# Designing a minibinder against a Haloarchaeobius ester cyclase

The site on this Haloarchaeobius ester cyclase posed a mixed chemical problem. Hydrophobic side chains lay beside acidic ones and exposed backbone, so a binder had to cover greasy surface without stranding polar groups. All structures and binding outcomes here were computed, and none was measured.

Target sequence, possibly a single domain: MPGGQEHLSSTEYERIVRRLVEQGHDGGNPTVFYEYFSQDCVLMSDPERAFGPSELADRIIRFHEAVPDMTERVQSIHVDGDVVVVRTVREGTFENEWRLVIEGEELVFDPTGEQFRCELAYTGRFEDGEIVEIDGYGHNDLWFAMGIIPDPFSFAR

Starting binder, 75 residues: MRELSPEEQRLRMETVEEFVERAAEKGVPPELIDMFAEILKAAAARLKGENLKRALKILRRAFEKELDEELEAEQ

Each variant was built on and compared with the template, meaning the best design up to that point.

## Leu59→Val

Leu59, in the binder's third helix, packed against the target's Trp143. Relative to the template, the valine variant probably bound far worse. It had no reliable pose, possibly because the shorter, β-branched side chain could not reach the indole ring.

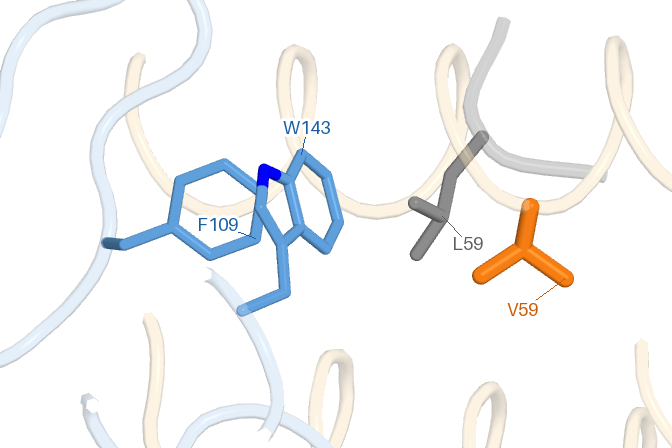
Leu59→Val overlaid on the earlier pose near target Phe109 and Trp143, with the old side chain gray, the new one orange and target residues blue. These views use one predicted model apiece and draw its polar contacts as dashes; only those that persist from model to model count as bonds in the text.

## Leu47→Val

Binder Leu47, in the loop between the second and third helices, rested on target Leu107 and Phe109. In this model, valine appeared to leave the binder much worse at binding. No dependable complex emerged, suggesting that this hydrophobic strand surface needed leucine's reach or shape.

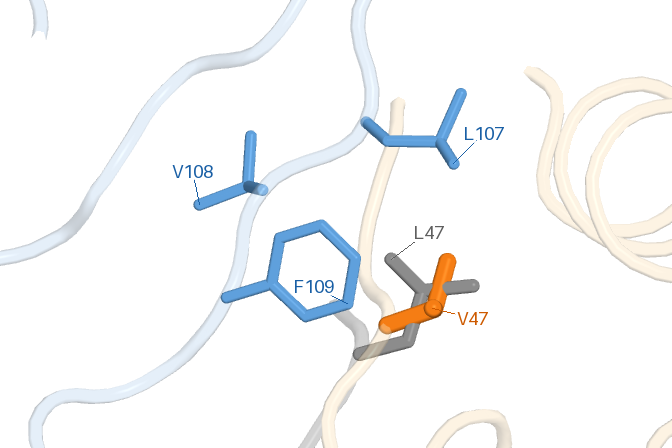
Leu47→Val beside target Leu107, Val108 and Phe109.

## Ala43→Phe, Asn51→His and Arg61→Tyr

In the binder, second-helix Ala43 grazed target Phe109, Ile148 and Ile149, loop residue Asn51 hydrogen-bonded to target Glu105, and third-helix Arg61 formed a salt bridge with target Glu103. All told, the variant was predicted to bind much more weakly. Its placement was uncertain. Crowding at position 43 or lost polar pairings could have been responsible, but the effects were not separable.

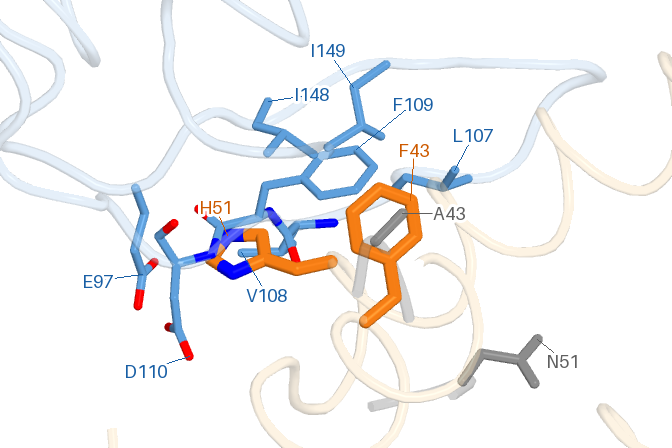
Ala43→Phe and Asn51→His overlaid on the earlier pose, near target Leu107, Phe109, Ile148 and Ile149.

## Ile39→Phe

Ile39, in the binder's second helix, lay against target Ile149, Pro150 and Phe155. The phenylalanine variant seemed, by prediction, to bind more strongly, and it became the template.

The ring kept the same partners and may have covered them more fully. Elsewhere, binder Leu59 gained packing on target Leu107 and Phe109, and binder Phe63 on target Trp143, while binder Glu66 lost its hydrogen bond to target Asn140. Part of the benefit may therefore have come from a resettled interface.

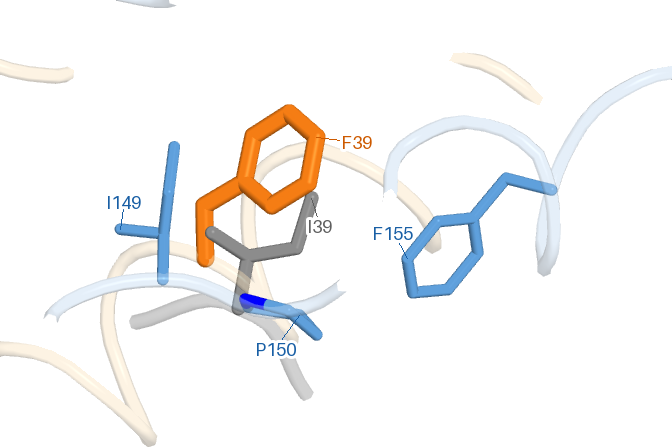
Ile39→Phe with target Ile149, Pro150 and Phe155.

## Leu47→Phe

This substitution put a ring where binder Leu47 met target Leu107 and Phe109. Against the template, it probably bound far worse. No trustworthy pose was found. Since both smaller and larger hydrophobic residues fared badly, shape seemed to matter more here than greasiness alone.

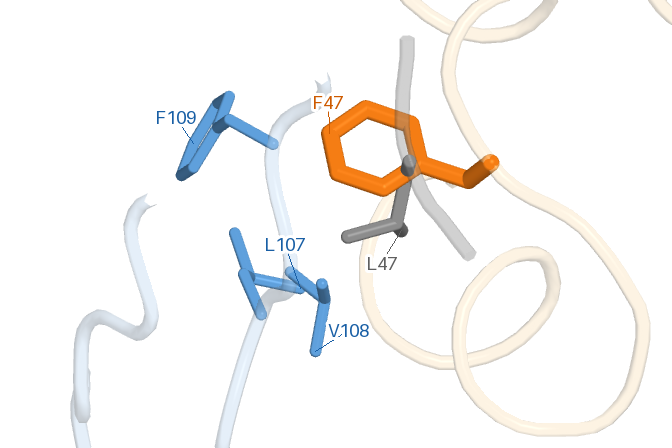
Leu47→Phe beside target Leu107, Val108 and Phe109.

## Ala42→Ile

Ala42, in the binder's second helix, only brushed target Ile148, Ile149 and Pro150. In the model, isoleucine appeared to weaken binding greatly. The binder could not be placed with confidence, perhaps because the gap by this target loop was too narrow for a branched side chain.

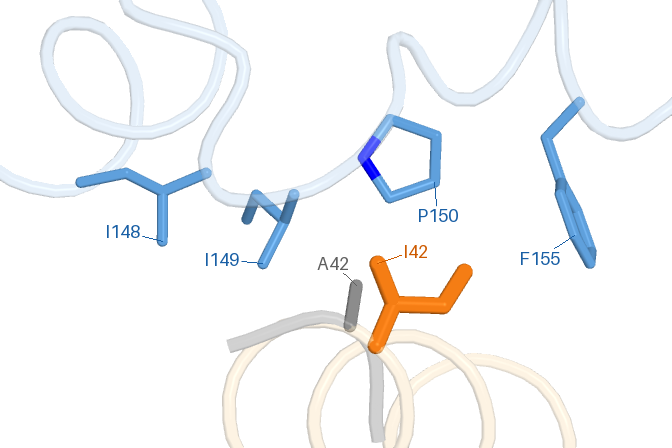
Ala42→Ile near target Ile148, Ile149 and Pro150.

## Glu38→Leu, Arg54→Phe and Phe63→Asn

Binder Glu38, in the second helix, packed on target Phe155. In the third helix, Arg54 formed a salt bridge with target Glu105 and Phe63 leaned on target Trp143. Overall, the variant's predicted binding was much weaker. It lacked a credible pose. Removing a charge pair and an aromatic contact could each have hurt, though no substitution was isolated.

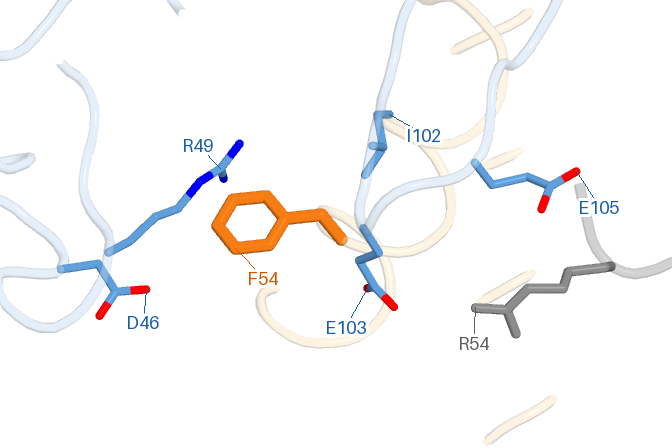
Arg54→Phe overlaid on the earlier pose, near target Ile102, Glu103 and Glu105.

## Ile58→Val

Ile58, in the binder's third helix, touched target Ile102, Glu105 and Leu107. The valine variant seemed to bind more strongly in the model and was carried forward.

Valine retained those partners, and binder Glu66 regained its hydrogen bond to target Asn140. Trimming a methyl group may have let the helix sit more comfortably, although the contacts alone did not establish why.

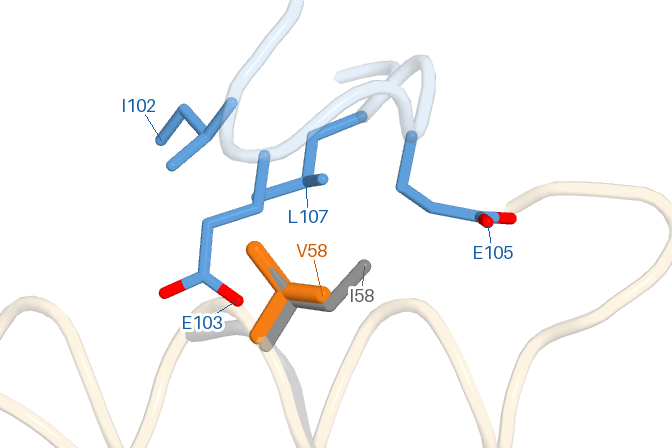
Ile58→Val with target Ile102, Glu105 and Leu107.

## Glu66→Asp

Glu66, farther along the binder's third helix, hydrogen-bonded to target Asn140. Compared with the template, the aspartate variant probably bound about the same, and it was not kept. The shorter acid merely skimmed target His139 and Asn140, while binder Ala43 gained packing on target Trp143. The hydrogen bond was apparently dispensable, or its loss was offset.

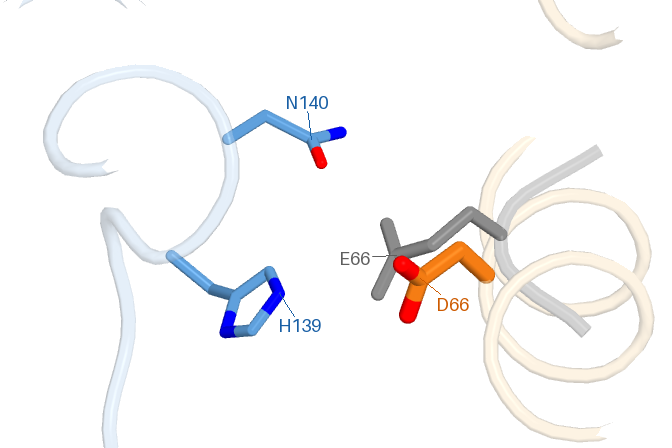
Glu66→Asp near target His139 and Asn140.

## Lys48→Gln

Lys48, in the binder's loop, formed salt bridges with target Glu97 and Asp110 and paired backbone to backbone with target Val108. In this model, glutamine appeared to leave the binder far worse at binding. No convincing pose remained. Glutamine could in principle make the same backbone bond, so the missing positive charge was the likelier cause.

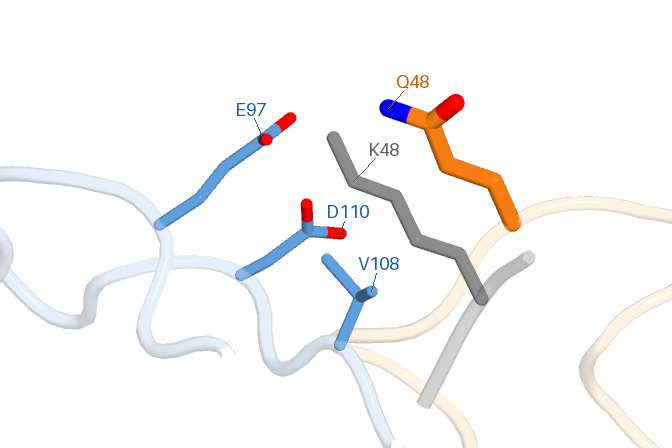
Lys48→Gln overlaid on the earlier pose, near target Glu97, Val108 and Asp110.

## Phe36→Tyr, Arg46→Tyr and Arg61→Asn

Binder Phe36, in the second helix, had no consistent target contact in the template. Arg46, at that helix's end, hydrogen-bonded to the backbones of target Asp110 and Pro111 and packed on target Thr112. Binder Arg61 paired with target Glu103. Taken together, the substitutions gave much weaker predicted binding. The pose was unreliable, possibly from losing either arginine's interactions.

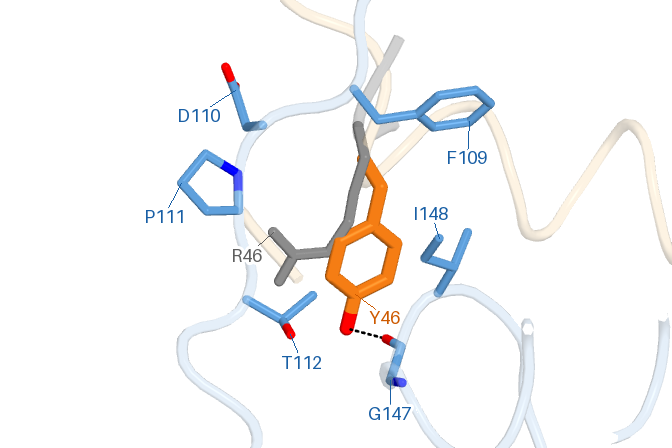
Arg46→Tyr near target Asp110, Pro111 and Thr112.

## Arg46→Tyr

Here binder Arg46, which held the target loop from Asp110 to Thr112, was replaced alone. This variant seemed to bind far less strongly in the model. It too had no dependable pose, so this substitution could have sufficed for the preceding loss. A rigid phenol probably could not mimic arginine's flexible reach toward the target's Pro111 carbonyl.

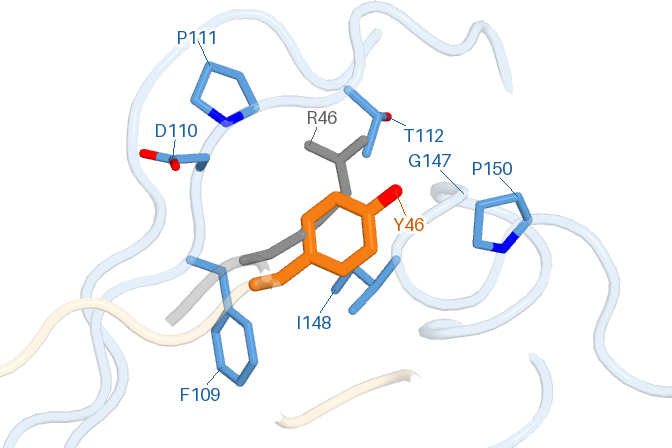
Arg46→Tyr with target Phe109, Asp110, Pro111 and Thr112.

## Asn51→Ile, Arg54→Lys and Phe63→Val

In the template, binder Asn51 made only glancing contact with target Glu105, Arg54 formed a salt bridge with that glutamate, and Phe63 packed on target Trp143 and Ile149. Relative to the template, the variant probably bound far worse. Its position was unresolved. Lost aromatic packing or poorer partners for the glutamate were plausible causes, but could not be told apart.

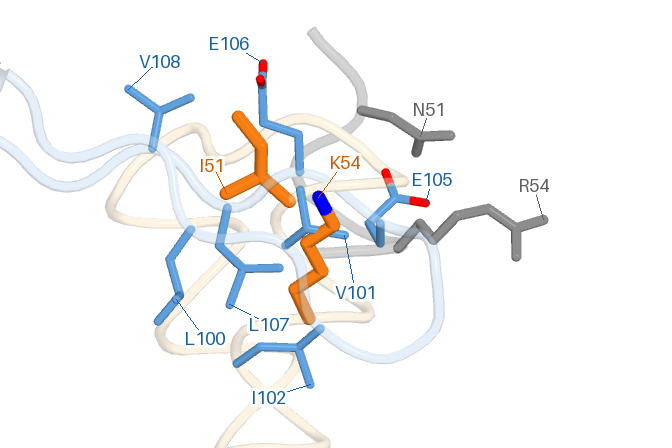
Arg54→Lys and Asn51→Ile overlaid on the earlier pose, near target Glu105, Glu106 and Leu107.

## Met35→Ala, Glu38→Ser and Phe39→Leu

Along the binder's second helix, Met35 packed on target Phe155, Glu38 grazed target Pro150, and Phe39 covered target Ile149, Pro150, Pro152 and Phe155. In the model, these substitutions appeared to leave binding much poorer. No confident arrangement was obtained. Shrinking all three side chains may have uncovered the hydrophobic patch, though none could be blamed individually.

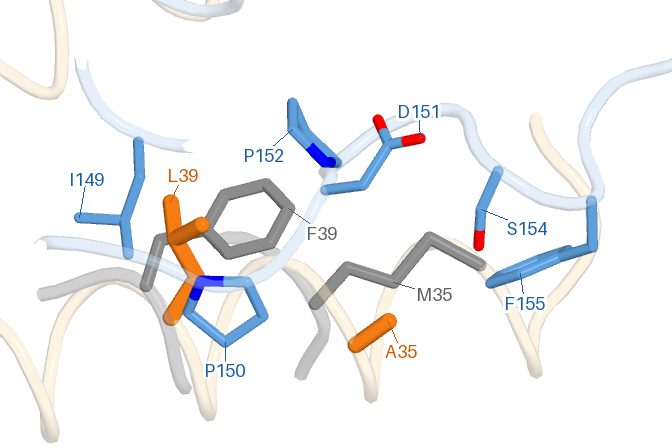
Phe39→Leu and Met35→Ala near target Ile149, Pro150, Pro152 and Phe155.

## Lys48→Arg, Gly49→Ser and Asp68→Glu

Binder Lys48 bridged target Glu97 and Asp110 and bonded to the backbone of target Val108. Neither its loop neighbor Gly49 nor third-helix Asp68 touched the target steadily. All told, the variant was predicted to bind more strongly, and it became the template.

Arg48 kept the Val108 backbone bond and the Asp110 salt bridge but lost Glu97. Ser49 added hydrogen bonds to the backbones of target Glu106 and Val108, while Glu68 still made no steady contact. Binder Arg2 also gained a salt bridge with target Asp110. Better bonding along the strand edge was a plausible explanation, but no single substitution could be credited.

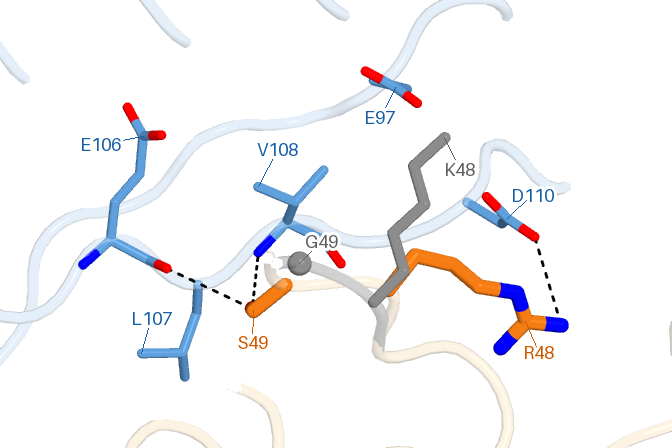
Lys48→Arg and Gly49→Ser with target Glu97, Glu106, Val108 and Asp110.

## Arg54→Lys

Binder Arg54, salt-bridged to target Glu105, was now changed alone. The lysine variant seemed to bind less strongly in the model and was not kept.

Lysine packed on Glu105 without forming the bridge. Binder Arg2 lost its pairing with target Asp110, and binder Ser49 its bond to target Val108, although an unfavorable approach between binder Lys65 and target Arg49 also disappeared. Arginine's longer, forked head probably suited the carboxylate better. The loss was milder than in the earlier triple variant containing Lys54, hinting that its other substitutions had contributed.

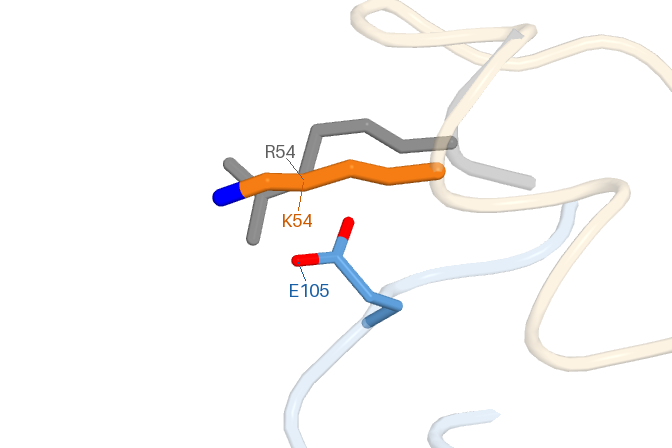
Arg54→Lys beside target Glu105.

## The final design

The best design carried Ile39→Phe, Lys48→Arg, Gly49→Ser, Ile58→Val and Asp68→Glu. It had a confidently modelled interface and was predicted to bind far better than the starting binder.

Final sequence: MRELSPEEQRLRMETVEEFVERAAEKGVPPELIDMFAEFLKAAAARLRSENLKRALKVLRRAFEKELEEELEAEQ

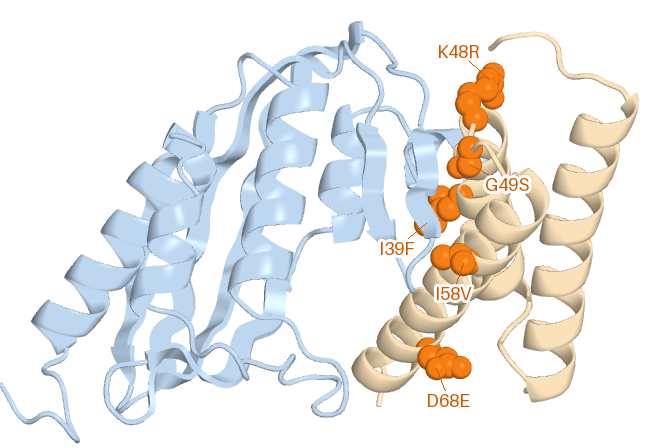
The whole final complex, with the target pale blue, the binder pale orange and side chains that differ from the start shown as orange spheres.

## What the target wanted

The predictions favored closely fitted hydrophobic residues on the binder: phenylalanine at 39 over target Ile149, Pro150 and Pro152, leucine at 47 against target Leu107 and Phe109, valine at 58 by target Ile102 and Leu107, and leucine at 59 on target Trp143. Binder Phe63 also covered that tryptophan, but was never changed alone.

Around this core, they favored arginine at binder position 46 for the target's loop backbone, a positive charge at 48 for target Asp110, and arginine at 54 for target Glu105. Binder Ser49 along the strand edge and Arg61 opposite target Glu103 fitted the same polar pattern, without individual tests. Position 66 tolerated either acid.

The predictions argued against bulk at binder position 42, resizing Leu47, shortening Leu59, neutralizing position 48, and replacing Arg46 with tyrosine or Arg54 with lysine. Binder Lys65 remained close to the like-charged target Arg49, a possible liability that no substitution there tested.